The target was a DUF3006 domain-containing protein from Duganella. Its binding site ran across a largely hydrophobic set of strands and took in neighboring helical segments and a long loop of mixed polar and nonpolar residues.

Target sequence: MKMTIVTDDQGEILGAIPGDTVPEHVILKEFQSHVVDVADDTGAITDGEQLKKRLQEALQAQHGKQ

The binder was an antibody Fv, starting from these chains: VH: EVQLVQSGAEVKKPGASVKVSCKASGYTFSLYLIHWVRQAPGQGLEWIGGIFPTSGKAFYRRKFQGRVTMTADTSTSTVYMELSSLRSEDTAVYYCARPDENRLTVFAYWGQGTLVTVSS VL: DVQVTQSPSSLSASVGDRVTITCRSSQSLTDDDGINYLSWYLHKPGKAPQLLIYEASNRASGVPDRFSGSGSGTDFTLTISSLQPEDFATYYCQQSSSDPLTFGQGTKVEIK

This is the structural model for those sequences.
């Protein structure tokens, strides 16, 4: 599934939104957005640290493809 | 069904603090940020700030910086907004709101509101 | 801060009337891709606000066809084509182009 990951300018993950959401430039001026592919069960993760770890892995995997 | 249920009305004296809760249900709590908006009597709507529940990172309108703290508890799907050093002009109905599924700042879902009254 | 100012501040109308409310921004709400960061809300006393329109012209889910939005840049309009009894409320525009997020002062639509 697709998710949009929101990070700060240091790459720290702040949150995620399901889908390939177009970022709202103004609120995200200090933040960055990254559309990634994640496992289909990612949206069912309720533990915030486990979710963050899954998102970190997805973000790293995307960089490795380039 | 997306629902945001807030804590009950509060009466406070100037200088005190208030902590309003917003319990979410019907969606994956960690995936969506929560905003807070207030309306003072006879006034329009005023945005206070928001929080990303995944990280606990909050961001505040400059005028509230230093007096407001937002926190999230993922185990209970609840966001809290604490406002300190209360003044009479802080008397308002306080709303939590969640964005639309594909937006960050389009408030599609709202809590029922919490009246906070600050009086001597 | 970006200010959004509504006109009129209040109006009286009858069921079946066409109602037009304008929202003017102190700077453009349109980005380089043509997206308009302007939303409209309906608010009744004792109720939470209700989203009507987002991105200037898109109706939110469940919002009746009689509500429409238009505009770009600094000038935006909410139109109610045929006012219904449930439409007597206060309406707010909200910009999300600039931090902080700001709302218009509201337009109260009252029964005549």
């Amino acid at each position: 599934m697709k998710m949009t990951i929101v990070t700060d300018d240091q790459g720290e993950i702040l949150g995620a939104i399901p889908g390939d959401t177009v970022p709202e430039h103004v609120i995200l001026k200090e933040f960055q957005s990254h559309v990634v592919d994640v496992a289909d069960d990612t949206g069912a993760i309720t533990d915030g640290e486990q979710l963050k770890k899954r998102l970190q892995e997805a973000l790293q995997a995307q960089h490795g493809k380039q | 069904e997306v629902q945001l249920v807030q804590s009950g009305a509060e009466v406070k004296k100037p200088g005190a603090s208030v902590k309003v809760s917003c319990k979410a249900s019907g969606y994956t709590f960690s995936l969506y940020l929560i905003h807070w908006v207030r309306q003072a009597p006879g006034q329009g709507l005023e945005w206070i700030g928001g929080i990303f529940p995944t990280s606990g990172k909050a961001f505040y309108r400059r005028k509230f910086q230093g007096r407001v703290t937002m926190t999230a508890d993922t185990s209970t799907s609840t966001v809290y907004m604490e406002l300190s050093s209360l003044r009479s002009e802080d008397t308002a109905v306080y709303y939590c709101a969640r964005p639309d599924e594909n937006r960050l700042t389009v408030f599609a879902y709202w809590g029922q509101g919490t009246l906070v009254t600050v009086s001597s | 801060d970006v200010q959004v100012t509504q006109s009129p501040s209040s109006l009286s109308a009858s069921v079946g009337d066409r109602v037009t409310i304008t929202c003017r921004s102190s700077q453009s709400l349109t980005d380089d891709d043509g997206i308009n960061y302007l939303s409209w809300y309906l608010h009744k006393p004792g109720k939470a606000p209700q989203l009507l329109i987002y991105e200037a012209s898109n109706r939110a889910s469940g919002v009746p066809d009689r509500f429409s939005g238009s505009g770009s840049g600094t000038d935006f309009t909410l139109t109610i084509s045929s006012l219904q009894p449930e439409d007597f409320a206060t309406y707010y525009c909200q910009q999300s182009s600039s931090d902080p997020l700001t709302f218009g002062q509201g337009t109260k639509v009252e029964i005549k």

Binder residues are marked heavy or light, and numbering is sequential along each chain rather than by an antibody scheme. All structures and outcomes here were computed, and none was tested at the bench.

The substitution heavy E101->S was predicted to be neutral relative to the starting design. Glutamate at this CDR-H3 position only grazed target I17 and P18, and serine did the same, so the charge seemed to contribute little. Heavy F52 picked up a contact with target L28, but the starting design remained the current lead.

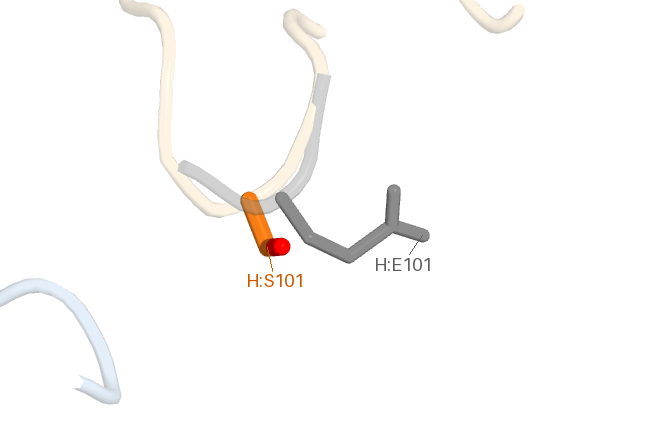
Heavy E101->S, with the old side chain gray and the new one orange; target residues, blue in the close-ups, are too distant to appear here. In every panel, a dashed line is a polar contact in that particular model; only those that persist from model to model count as bonds in the text.

Heavy T54->A was predicted to be harmless and was not kept. The CDR-H2 threonine had sat loosely beside target L14, G15, G48 and L51, while alanine just reached L14. Hydrogen bonds from heavy L104 and T105 to target E24 also disappeared, suggesting that neither they nor the threonine carried much weight.

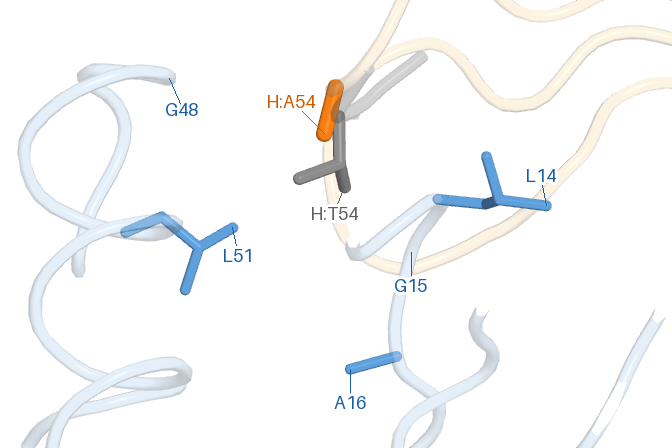
Heavy T54->A beside target L14, G15, A16, G48 and L51.

The heavy S30->L mutant was predicted to bind better. Serine in CDR-H1 had hardly reached target T46 and L51, whereas leucine rested against both, and heavy T54 now met target K52. The longer, nonpolar side chain probably covered hydrophobic surface on the helix that serine had left open. This mutant became the current lead.

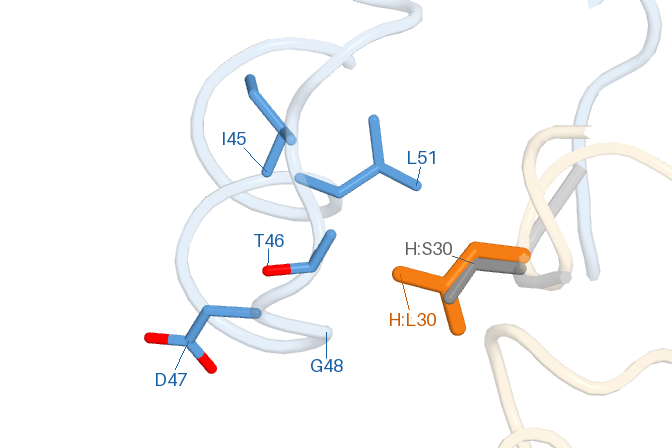
Heavy S30->L with target I45, T46, D47, G48 and L51.

Heavy R103->Y/T105->Y was predicted to bind about as well as the current lead. At heavy position 103, tyrosine kept arginine's faint contact with target I17 but not that with E24. At heavy 105, it still lay against target I27 but gave up threonine's hydrogen bonds to E24. Heavy L104 lost its backbone bond to that glutamate too, while light D99 gained a contact with target L28. The polar network again looked dispensable, and the pair was set aside.

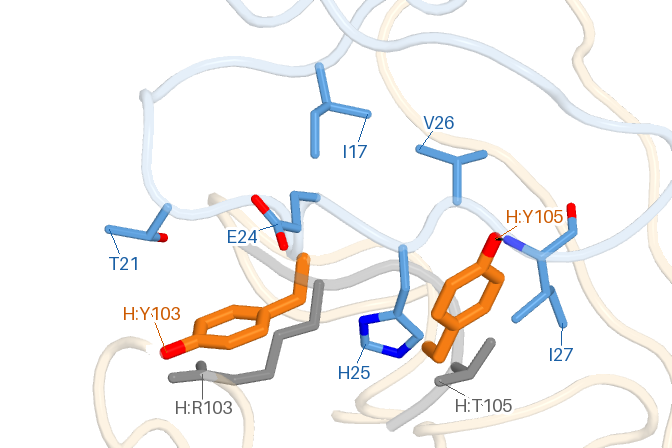
Heavy R103->Y/T105->Y with target I17, T21, E24, H25, V26 and I27.

For heavy F52->W/R103->N, the predicted effect was neutral. The phenylalanine had nestled among target V6, L14 and F31; tryptophan held on to V6 and L14 and traded F31 for G15, so this nonpolar patch apparently accepted either ring. Asparagine at heavy 103 skimmed target P23 instead of I17 and E24, and the hydrogen bonds from heavy L104 and T105 to target E24 were lost. Neither substitution was retained.

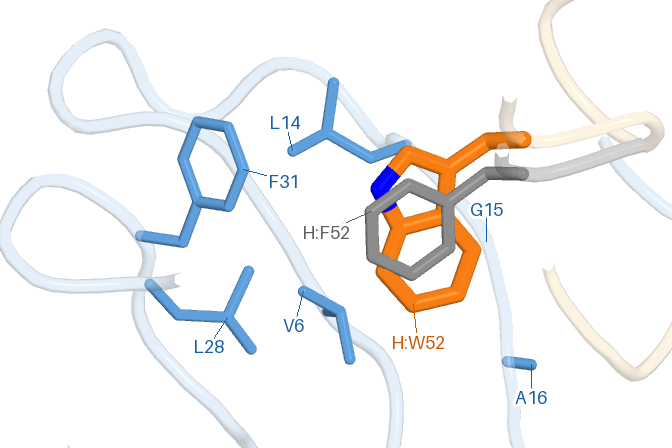
Heavy F52->W among target V6, L14, G15, A16, L28 and F31.

Heavy Y32->Q/T54->L was predicted to be beneficial, and both substitutions entered the current lead. Glutamine gave up tyrosine's packing against target P18 and made only light contact with A16 and I17. Leucine kept threonine's contacts with target G15 and K52 and added L51, while heavy F52 also reached G15. A hydrophobic side chain filling the space between strand and helix was the likelier source of the gain, although the paired change could not establish that.

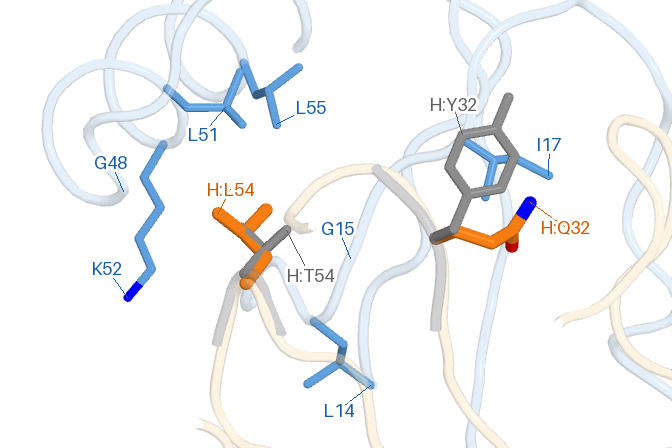
Heavy Y32->Q/T54->L with target L14, G15, I17, G48, L51, K52 and L55.

Heavy N102->S made no appreciable difference to predicted binding. Asparagine had leaned on target T21, and the shorter serine only brushed T21 and V22. A new backbone hydrogen bond from heavy E101 to target T21 may have offset the looser fit. The current lead kept its asparagine.

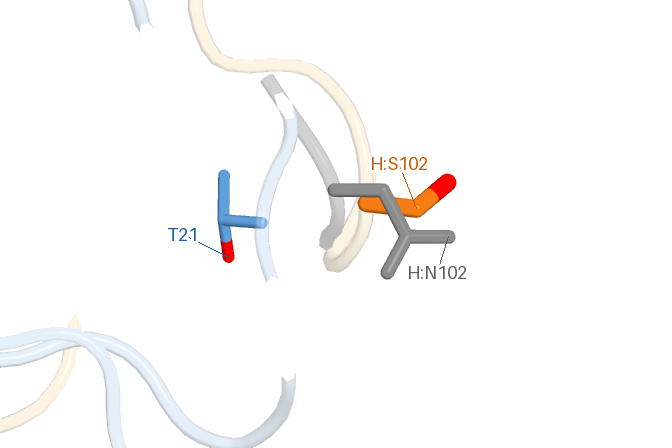
Heavy N102->S next to target T21.

In CDR-L3, light S97->G was predicted to be neutral and was not carried forward. Serine had been at the fringe of target V26 and I27, whereas glycine formed a backbone hydrogen bond to target H25. Such a bond may earn little when it merely replaces one to water.

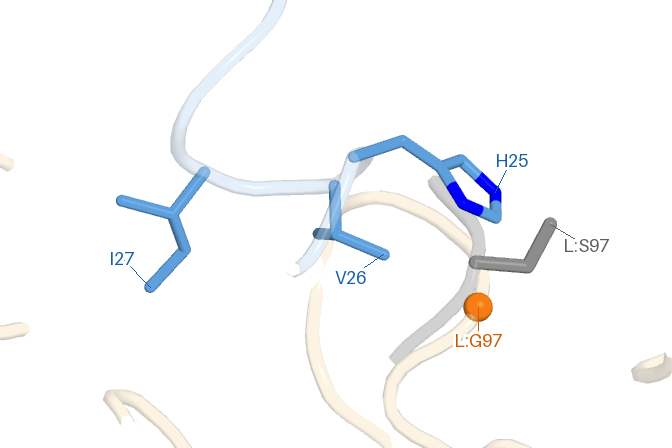
Light S97->G near target H25, V26 and I27.

The light Y37->S/L101->I mutant was predicted to bind much like the current lead, which stayed in place. Tyrosine had lain against target E24, and serine found no consistent partner. The change from leucine to isoleucine moved that residue's contact from target I27 to V26. Elsewhere, heavy L104 reached target I27 and light D99 formed a salt bridge with target K29, while heavy F52 let go of target F31. Contacts along this loop seemed readily exchanged.

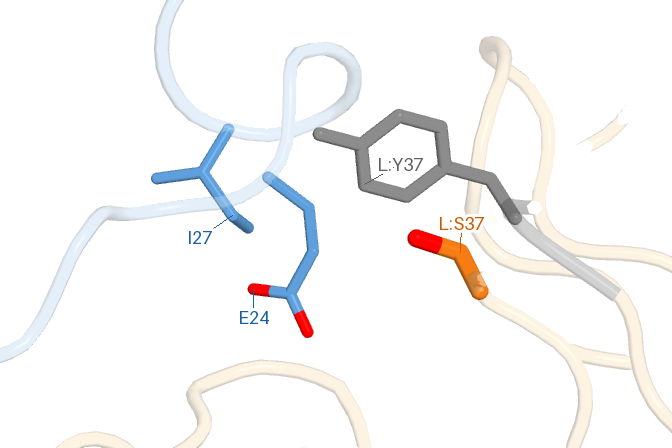
Light Y37->S with target E24 and I27.

Heavy L54->Q was predicted to bind far worse and was rejected. Leucine had fitted closely against target G15, L51 and K52; glutamine made only glancing contact with these and with L14 and G48, and heavy F52 lost target G15. The two side chains are of similar size, so the likely problem was a polar amide placed among nonpolar groups without a hydrogen-bond partner. This supported a role for leucine in the earlier paired gain, without revealing what heavy Q32 contributed.

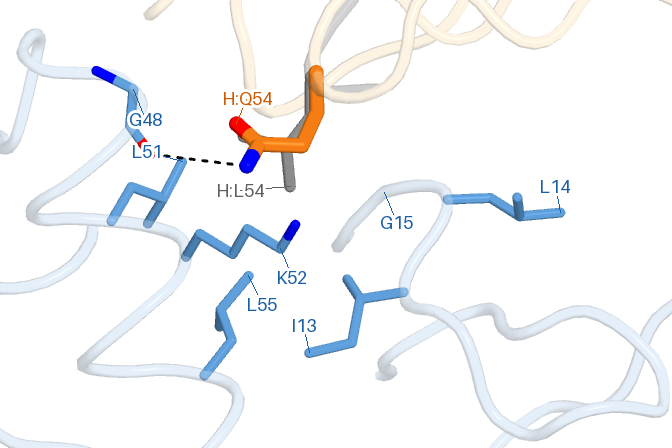
Heavy L54->Q among target I13, L14, G15, G48, L51, K52 and L55.

Heavy T28->F/light S98->Y was predicted to be harmless. Phenylalanine replaced threonine's hydrogen bond to the backbone of target G43 with packing against G43 and A44, plausibly an even exchange. The light-chain tyrosine was as marginal beside target V26 as serine had been beside I27. The salt bridge between light D99 and target K29 appeared again without a net benefit, and the current lead was unchanged.

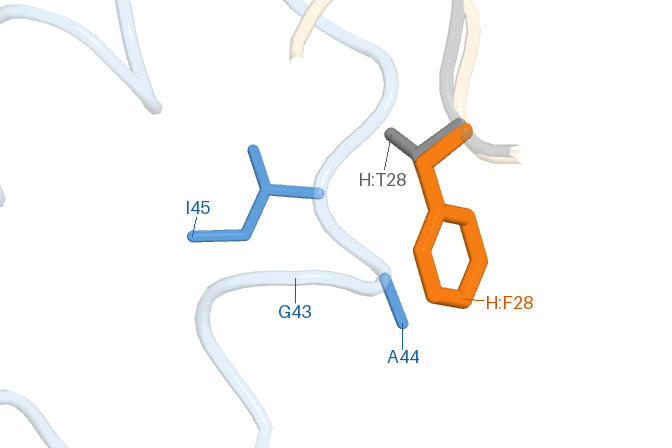
Heavy T28->F beside target G43, A44 and I45.

Heavy L31->A/N102->G was predicted to be deleterious and was dropped. Leucine had spanned target M3, A16, P18, G43 and L51, while alanine scarcely reached M3, A16, I17 and P18. Glycine exchanged asparagine's contact with target T21 for a main-chain hydrogen bond with P18. Heavy Q32 also gained a main-chain bond to target A16, and heavy L54 and E101 met target G48 and P18, respectively. These additions apparently failed to make up for the missing leucine, though glycine's flexibility could also have carried a cost.

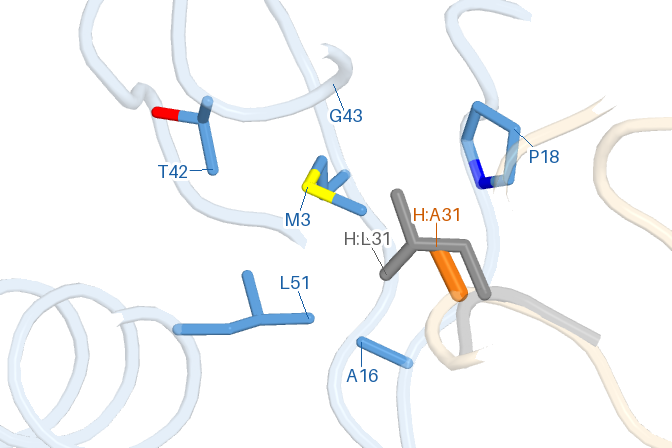
Heavy L31->A with target M3, A16, P18, T42, G43 and L51.

On its own, heavy L31->N was predicted to be neutral. Of leucine's broad packing, asparagine preserved only that with target P18, but it hydrogen-bonded to the backbone of target G43, and heavy L54 gained target G48. Leucine was therefore not essential: a similarly sized side chain with a polar partner could evidently stand in for it. The current lead retained leucine.

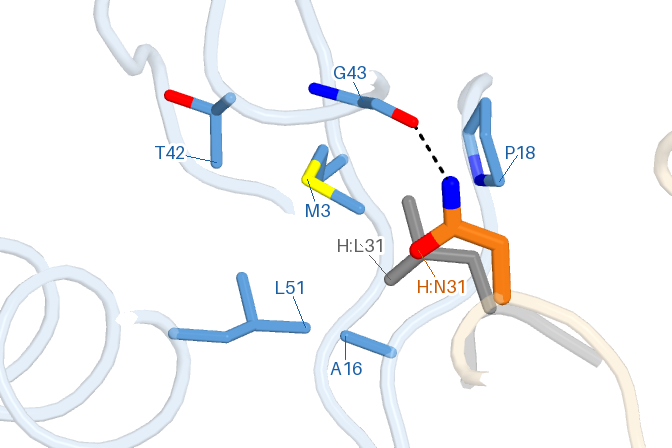
Heavy L31->N with target M3, A16, P18, T42, G43 and L51.

Heavy R103->H was predicted to be helpful and joined the current lead. Arginine had only skirted target E24, and histidine was also loosely placed, near I17, T21 and E24, so its own contacts did not explain the result. However, heavy Q32 now settled against target I17 and heavy L104 against target V6. The compact ring may have let its neighbors seat more closely. Simply removing the charge seemed insufficient, since tyrosine and asparagine had brought no gain here, albeit in double mutants of an earlier lead.

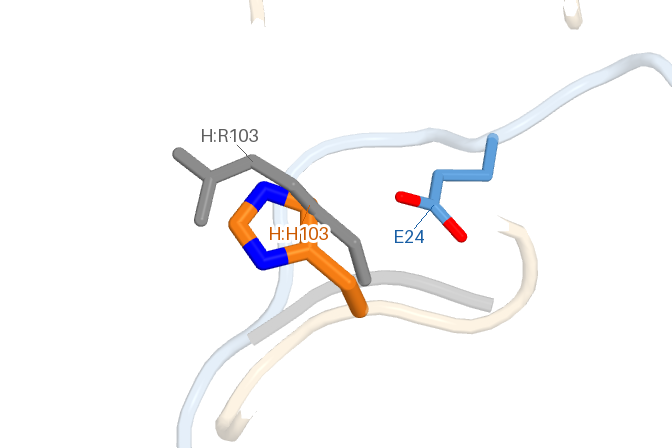
Heavy R103->H near target E24.

Light S97->Y left predicted binding essentially unchanged and was not adopted. Despite its bulk, tyrosine stayed as peripheral to target V26 as serine had been, consistent with the indifference to glycine here. Heavy L104 lost target V6, which argued against that contact alone explaining the histidine's benefit.

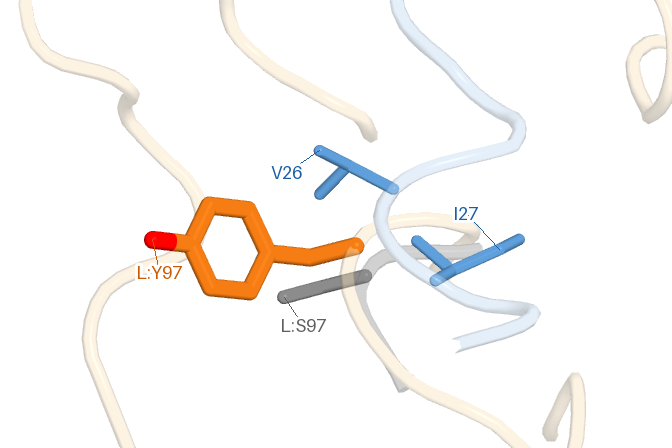
Light S97->Y near target V26 and I27.

The best design overall carried heavy S30->L/Y32->Q/T54->L/R103->H with an unchanged light chain. It was predicted to bind far better than the start, and its interface was modelled with confidence.

Its sequences were: VH: EVQLVQSGAEVKKPGASVKVSCKASGYTFLLQLIHWVRQAPGQGLEWIGGIFPLSGKAFYRRKFQGRVTMTADTSTSTVYMELSSLRSEDTAVYYCARPDENHLTVFAYWGQGTLVTVSS VL: DVQVTQSPSSLSASVGDRVTITCRSSQSLTDDDGINYLSWYLHKPGKAPQLLIYEASNRASGVPDRFSGSGSGTDFTLTISSLQPEDFATYYCQQSSSDPLTFGQGTKVEIK

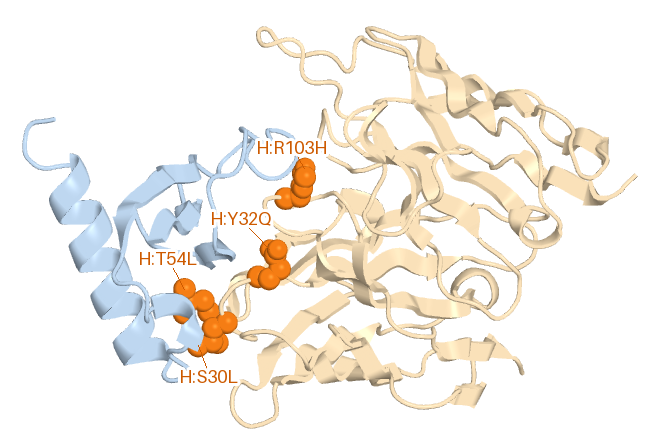
The final complex, with the target pale blue, the binder pale orange and the side chains that differ from the start as orange spheres.

Taken together, the predictions favored hydrophobic heavy-chain contacts across the target's strands and the helix bearing L51. Leucine was preferred at heavy 30, against target L51, and at heavy 54, between target G15, L51 and K52. Heavy 31 accepted a medium-sized side chain, leucine or asparagine, near target P18 and G43, and heavy 52 accepted either aromatic ring tried over target V6 and L14. Histidine was favored at heavy 103, perhaps indirectly, while heavy Q32 was never assessed alone. Heavy S55, hydrogen-bonded to the backbone of target L14, and heavy L104, against target I17 and L28, also belonged to the modelled interface but were not varied.

The predictions argued most strongly against glutamine at heavy 54, and also against trimming heavy 31 and 102 together to alanine and glycine. The light-chain substitutions and extra polar contacts along the target's long loop offered no predicted advantage, so the priority they left was close nonpolar packing around target L51.